The target, ParE toxin of a Bacteroidales parDE type II toxin-antitoxin system: MVLYSLQALDDFDDIFEGLLHWDKIELSVQFTQDYISELKKQCESIPSKLIHINTTYPDHKRFDEKVHRYRRNQNTIWYIIYDIDDNKNIYINKIISNHLTIEEQE

The starting design, a 73-residue minibinder: NFDIAEQLLRVLIRIARRDRLELEIIPDPDEGTVLYILTDADGRVVARFRNPLPRSLAESGADYIRVPAGANN

Modelled complex:
């Protein structure tokens, strides 16, 4: 089971807000919802992993011990920072890109 | 888990507050959609679009909600 912290939910909302563009709002909403849906799919895939890799980057490690890396495109990598308990429940605590914003790729 | 239609509603309220926009929310339960309209202080429509109806709005039974510009932070 995958559980999301309040911080992780806030991260999803921040990403959503950062992707919206009013000049083509209907397309921007669809693009943004598809983008968030893909990130959610990446989080939901974590229980199926055979190996859970420890985060090594100090700024990420302060949030939790495990990382799932998702390369969205050539320029954008998402780091999903999580913990796993003895029952294989996944606790998503932070979602971080290699950029401050995600606007530069598309 | 979280619901993307609920997320959109939550984010629109947040953006409307941030940008001092009026948000109108017009559910269409028969179609299973909602119409969102954002209007600036000059009365210009900044955005007008439909999305799937969030469960929270469907359960409320509301057929029109207005979130005034500049209401609460």
């Amino acid at each position: 089971m995958v559980l999301y912290s309040l911080q992780a939910l806030d991260d999803f909302d921040d990403i959503f807000e950062g992707l919206l563009h009013w000049d083509k709002i209907e397309l921007s909403v669809q693009f943004t919802q598809d983008y968030i849906s893909e990130l959610k799919k990446q989080c939901e895939s974590i229980p199926s992993k055979l190996i859970h890799i420890n985060t090594t980057y100090p700024d990420h490690k302060r949030f939790d011990e495990k990382v799932h890396r998702y390369r969205r495109n050539q320029n954008t990598i998402w780091y999903i920072i999580y913990d796993i308990d003895d029952n294989k429940n996944i606790y998503i605590n932070k979602i971080i890109s290699n950029h401050l914003t995600i606007e530069e790729q598309e | 888990n979280f619901d993307i239609a609920e997320q959109l509603l939550r984010v629109l309220i947040r953006i409307a507050r941030r940008d001092r926009l009026e948000l109108e929310i017009i559910p269409d339960p028969d179609e299973g959609t909602v119409l969102y309209i954002l209007t600036d202080a000059d009365g210009r429509v900044v955005a007008r679009f439909r999305n799937p109806l969030p469960r929270s709005l469907a359960e409320s039974g509301a057929d029109y909600i207005r979130v005034p510009a500049g209401a609460n932070n």

The site on the target is mostly helical. Its Y4, L9, F12, F16, W22, I25, V29 and I36 offer nonpolar surface, while D13, D14 and E17 form an acidic patch. The binder meets it with an N-terminal loop, its first helix and two strands. All structures and outcomes here are computed, with each effect read from a predicted interface score that no experiment has checked.

Each round alters the working design, meaning the best binder so far. Residues belong to the binder unless marked as the target's.

## Round 1: F2Y, R10L, L38F

Together, F2Y, R10L and L38F are far inferior by the score. In the starting design, loop residue F2 lies against target Y4, L9, F12, I36 and K40, helix residue R10 forms a salt bridge with target D13, and strand residue L38 touches target W22. The variant cannot be placed reliably on the target, and no single substitution can be blamed.

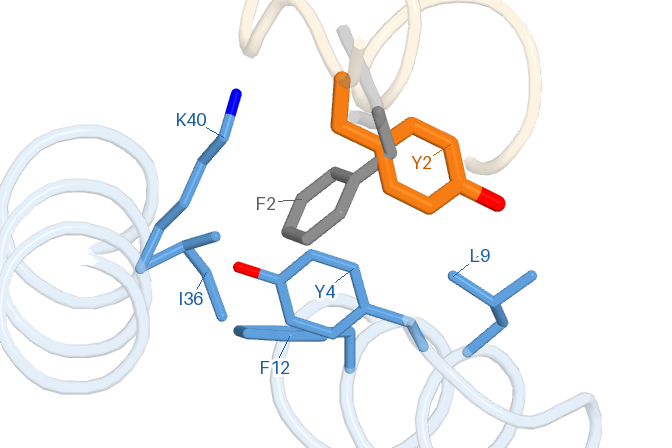
F2Y beside target Y4, L9, F12, I36 and K40, with the old side chain gray, the new one orange and target residues blue. In every panel, a dashed line is a polar contact in that particular model; some don't hold up in repeat predictions, and the text doesn't count them.

## Round 2: L12A

L12A, in the first helix, also scores as far inferior. Leucine rests against target W22, whereas alanine keeps no stable contact. A methyl group is probably too short to cover the indole ring, and it may also support the binder's own fold less well.

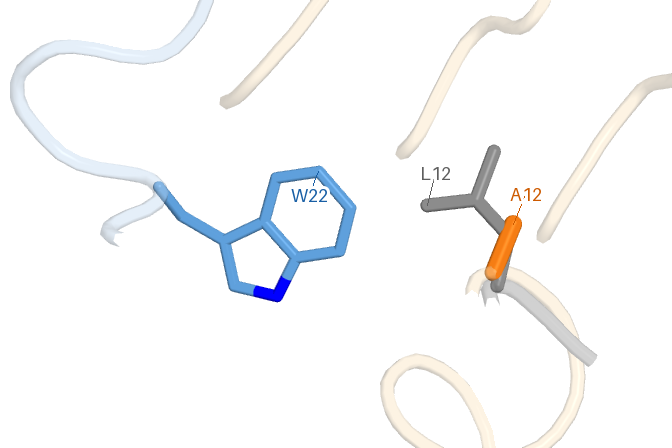
L12A near target W22.

## Round 3: Q7V

Q7V is superior by the score and enters the working design. Glutamine at this helix position hydrogen-bonds to target D13 and the backbone of target F12, and leans on target F16. Valine gives up the hydrogen bonds and packs against target D13 and F16. Elsewhere, F2 loses its contact with target I36 and its backbone hydrogen bond to target K40. A gain despite these losses suggests that a compact nonpolar group suits this spot, perhaps because burying an amide means stripping away its water.

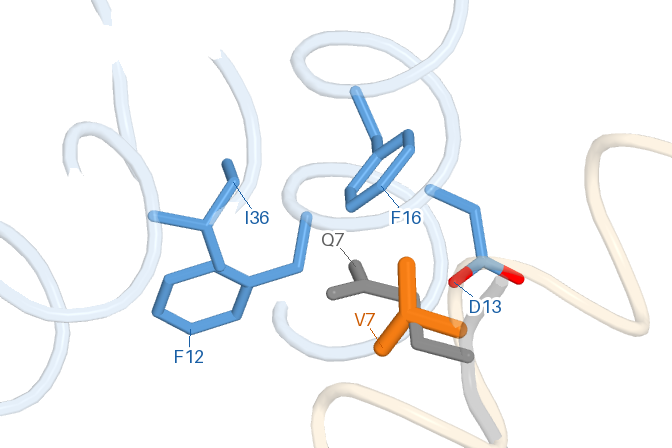
Q7V with target F12, D13, F16 and I36.

## Round 4: F2Y, I15V, R48N

The score rates the combination of F2Y, I15V and R48N far inferior. Beforehand, F2 sits among target Y4, L9, F12 and K40, helix residue I15 meets target E17, L20 and W22, and strand residue R48 grazes target E26. No dependable bound arrangement emerges afterward. F2Y is shared with round 1, which casts suspicion on adding a hydroxyl in largely nonpolar surroundings, but neither round isolates it.

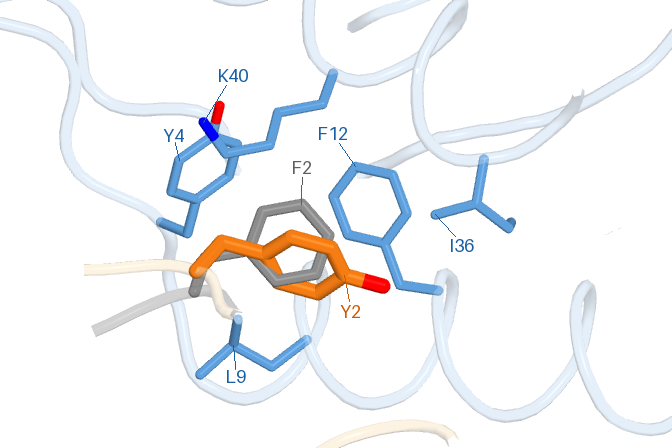
F2Y among target Y4, L9, F12, I36 and K40.

## Round 5: I4V, R18K, L38F

I4V, R18K and L38F leave the score about level and are not kept. In the helix, V4 retains target Q33 and S37 but loses target I36, while K18 preserves the salt bridge to target E17. On the second strand, F38 reaches target W22, which L38 no longer touches steadily. The effects may all be small, or they may cancel.

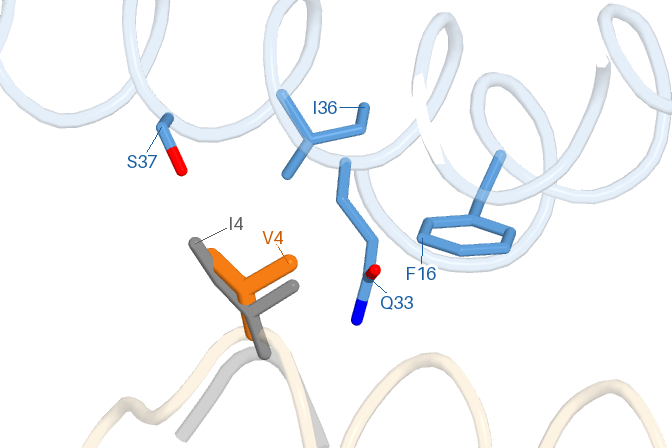
I4V with target F16, Q33, I36 and S37.

## Round 6: D19K

D19K gives a superior score and is carried forward. Aspartate, late in the first helix, only brushes target W22, while lysine lies against it. The longer aliphatic chain plausibly covers the ring better, and removing a negative charge may also help against an acidic target.

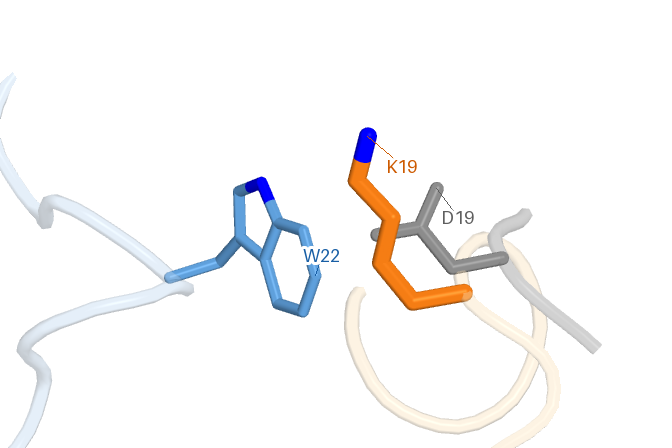
D19K beside target W22.

## Round 7: V7T, L8D, R18T

With V7T, L8D and R18T, the design is far inferior by the score. In the working helix, V7 contacts target D13 and F16, L8 contacts target F16 and V29, and R18 pairs with target E17. The variant has no trustworthy placement. Putting a carboxylate against nonpolar surface at position 8 is a likely cost, though it cannot be separated from the other changes.

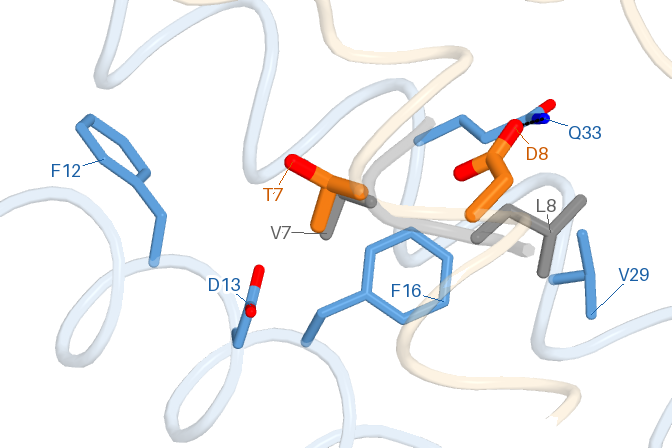
L8D and V7T with target F12, D13, F16, V29 and Q33.

## Round 8: K19M

K19M scores about the same, so lysine stays. Methionine lies against target W22 as lysine does. Since a neutral chain of similar length serves equally, the gain in round 6 probably does not depend on a positive charge.

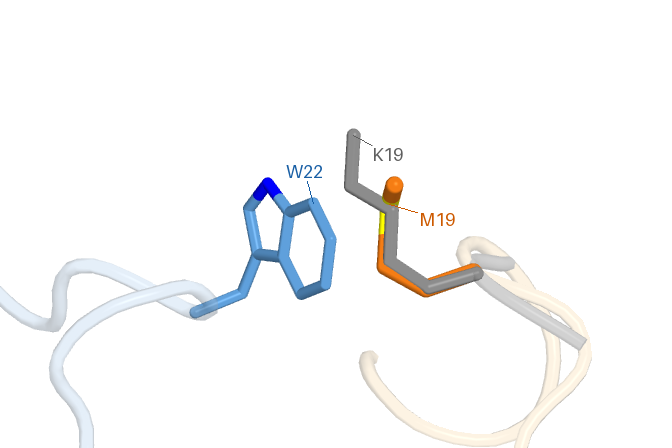
K19M beside target W22.

## Round 9: R48P

R48P, on the third strand, proves inferior by the score. Arginine has only a glancing contact with target E26, and proline has no lasting one. So small a loss explains little. Proline lacks a backbone NH and may distort the strand, which carries the interface residues F49 and N51.

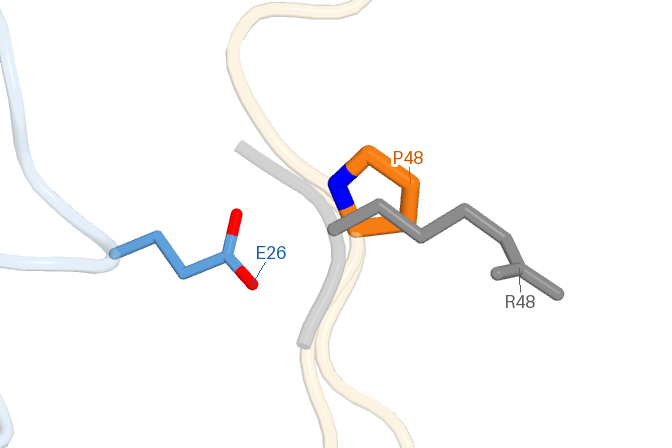
R48P near target E26.

## Round 10: R18H

R18H makes little difference to the score and is set aside. The salt bridge to target E17 dwindles to a faint touch from histidine. That pairing appears dispensable, possibly because R14 also engages target E17.

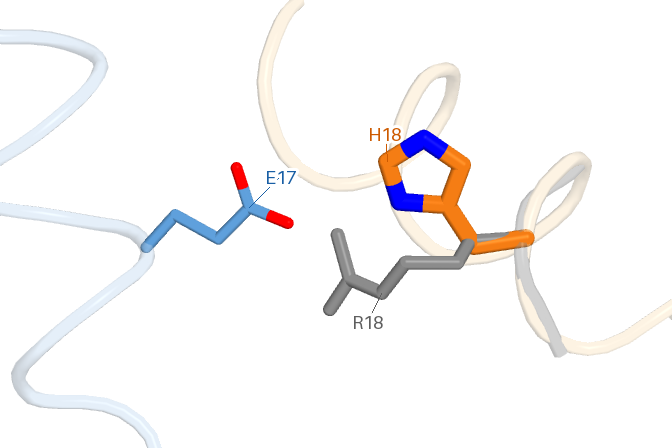
R18H beside target E17.

## Round 11: R10Q

By the score, R10Q is far inferior. The salt bridge to target D13 gives way to a marginal contact, and V7 loses its hold on the same residue. Glutamine is polar but neutral and shorter, so the charge and reach of arginine seem to matter here.

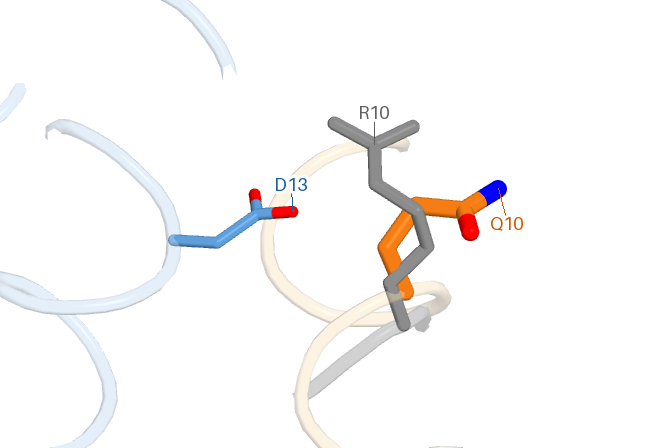
R10Q beside target D13.

## Round 12: R14A

R14A yields a far inferior score. Arginine extends from the helix to form salt bridges with target D13, D14 and E17, and alanine makes no persistent contact. The likely cost is leaving the middle of the acidic patch without a positive partner.

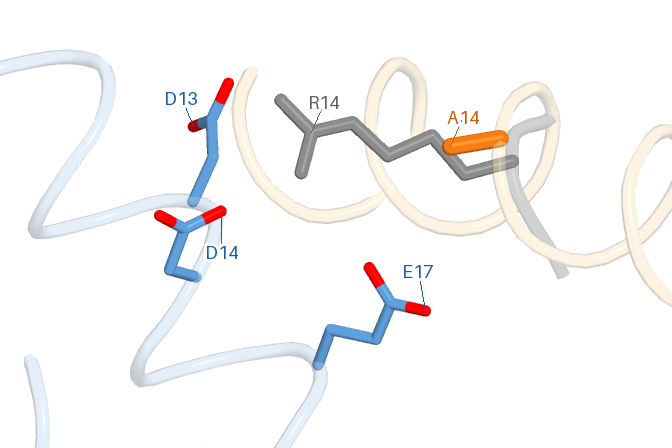
R14A with target D13, D14 and E17.

## Round 13: R10A, V46M, A47L

The set R10A, V46M and A47L is far inferior by the score. On the third strand, L47 packs against target W22 and I25, where alanine only skims the latter, and M46 loses valine's slight contact with target W22. In the helix, A10 cannot form the salt bridge to target D13, and R14 loses its own bridge to that residue. Round 11 makes R10A the leading suspect, leaving the strand substitutions unresolved.

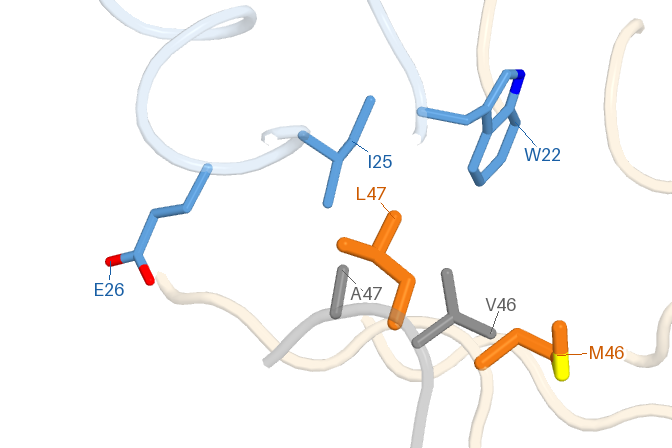
A47L and V46M with target W22, I25 and E26.

## Round 14: N1S, F2M, L38F

N1S, F2M and L38F are jointly superior by the score, and all join the working design. S1 lightly touches target Y4, K40 and E44, where asparagine has no regular partner. M2 keeps phenylalanine's contacts with target Y4, L9, F12 and K40 and regains the backbone hydrogen bond to that lysine. F38 adds contact with target W22. Flexible methionine may let the loop settle, and the new ring may add useful packing, but the credit belongs to the set.

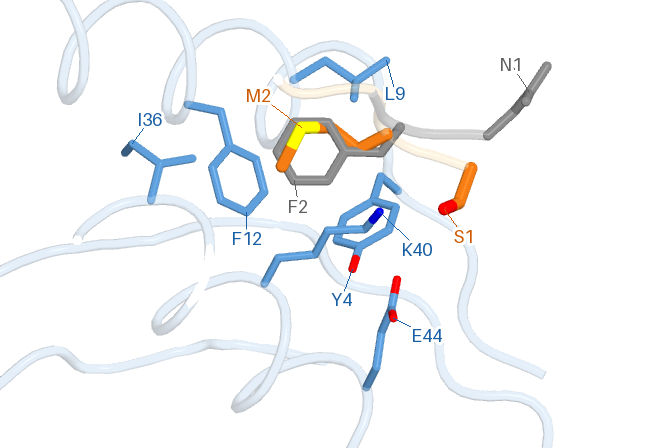
F2M and N1S with target Y4, L9, F12, I36, K40 and E44.

## Round 15: V11N

V11N comes out far inferior by the score. Valine sits in the middle of the helix face against target D13, F16 and E17, and with asparagine the binder's position becomes uncertain. A polar amide probably fits poorly where valine covers the ring of target F16.

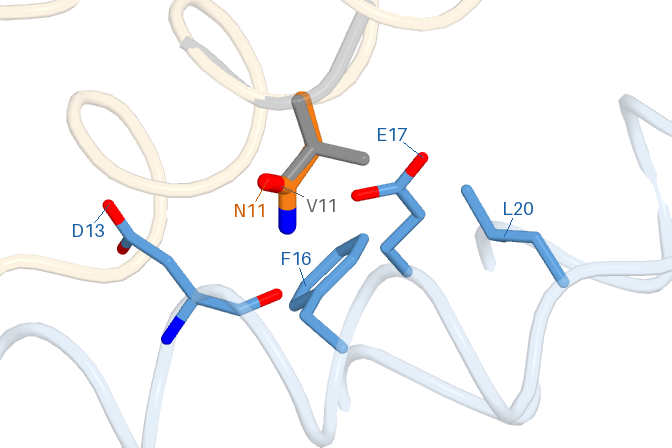
V11N, laid onto the earlier design's pose, with target D13, F16, E17 and L20.

## Round 16: I4V

Alone, I4V is on a par with the working design and is not adopted. Isoleucine touches target Q33, I36 and S37, and valine keeps all but the serine. As round 5 also suggests, the extra methylene seems to contribute little.

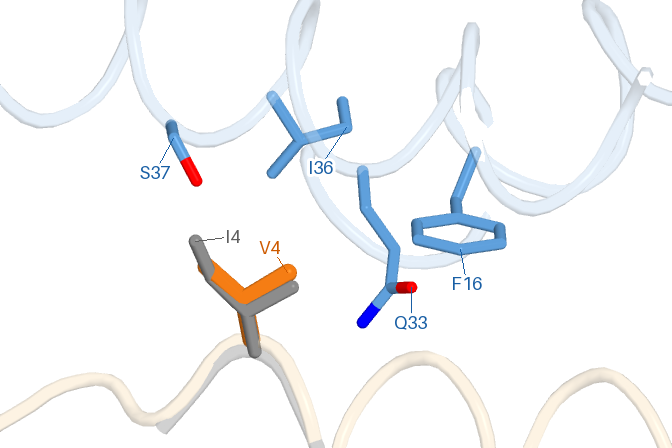
I4V near target F16, Q33, I36 and S37.

## Round 17: M2A

The score finds M2A inferior. Alanine still touches target Y4, F12 and K40, but the contact with target L9 and the backbone hydrogen bond to target K40 disappear. A longer side chain apparently anchors the loop better.

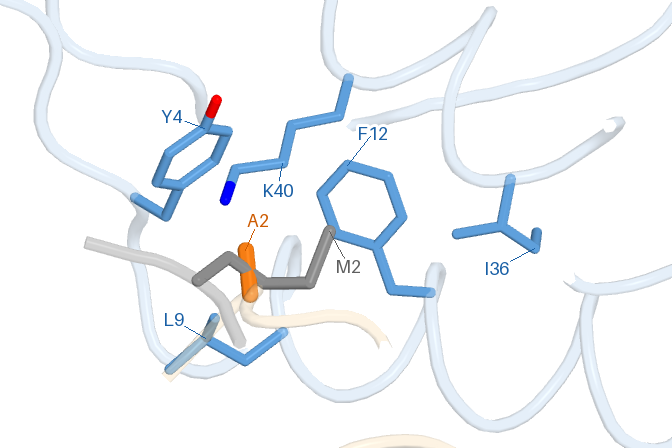
M2A among target Y4, L9, F12, I36 and K40.

## Round 18: A41P

A41P leaves the score essentially unchanged, and alanine is retained. Neither residue makes steady contact with the target. This loop presumably accommodates proline more easily than the strand in round 9 does.

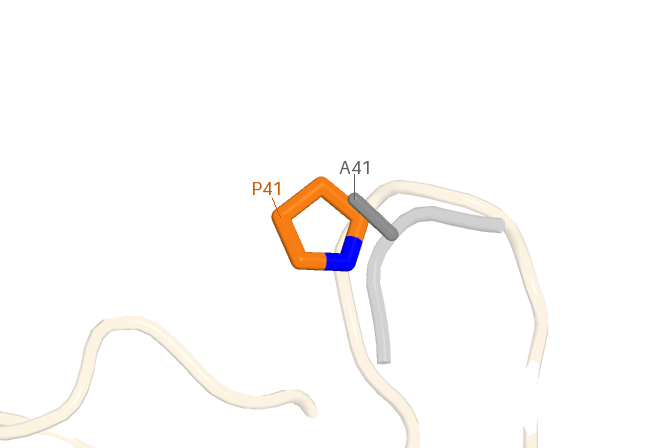
A41P, with no target residue close enough to be drawn.

## Round 19: R14K

R14K is roughly equivalent by the score, so arginine remains. Lysine keeps the salt bridge to target E17 but loses those to target D13 and D14. Set beside R14A, this suggests that having a long, positive side chain here matters more than its exact pairings.

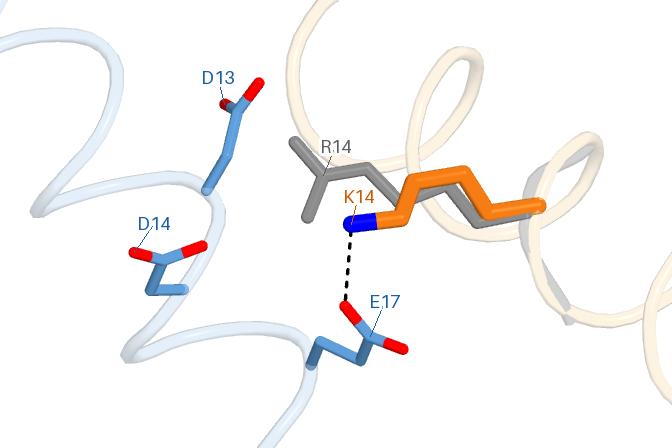
R14K with target D13, D14 and E17.

## The resulting design

The best design overall: SMDIAEVLLRVLIRIARRKRLELEIIPDPDEGTVLYIFTDADGRVVARFRNPLPRSLAESGADYIRVPAGANN

It carries N1S, F2M, Q7V, D19K and L38F. It is far superior to the start by the score, and its interface is predicted with confidence.

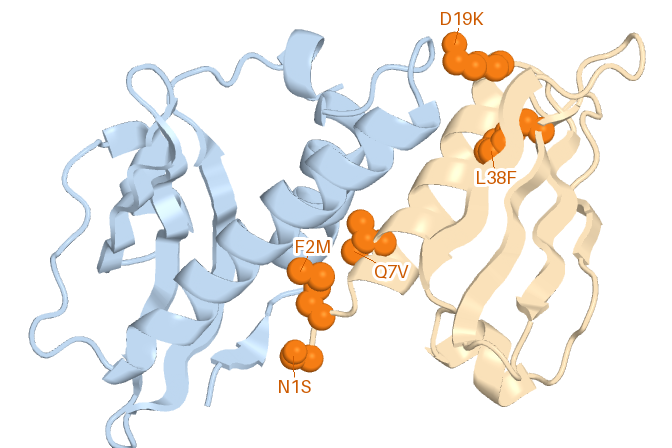
The final complex, with the target pale blue, the binder pale orange and side chains that differ from the start as orange spheres.

## What this target wants

The predictions favor a helix that combines nonpolar packing with positive charge. V7, L8 and V11 cover target F16, while R10 and R14 face the acidic patch. Arginine is favored at position 10, either arginine or lysine serves at 14, and the salt bridge at 18 appears optional.

Around that center, they favor a long nonpolar side chain such as methionine at position 2, isoleucine or valine at 4, and lysine or methionine at 19 against target W22, which F38 also meets. Leucine is preferred to alanine at 12, although it is not among the final contacts.

The changes to avoid, by these predictions, are removing the charge at 10 or 14, placing a polar amide at 11, shrinking 2 or 12 to alanine, and putting proline in the strand at 48. Tyrosine at 2 and aspartate at 8 are also suspect, though each appears only alongside other substitutions.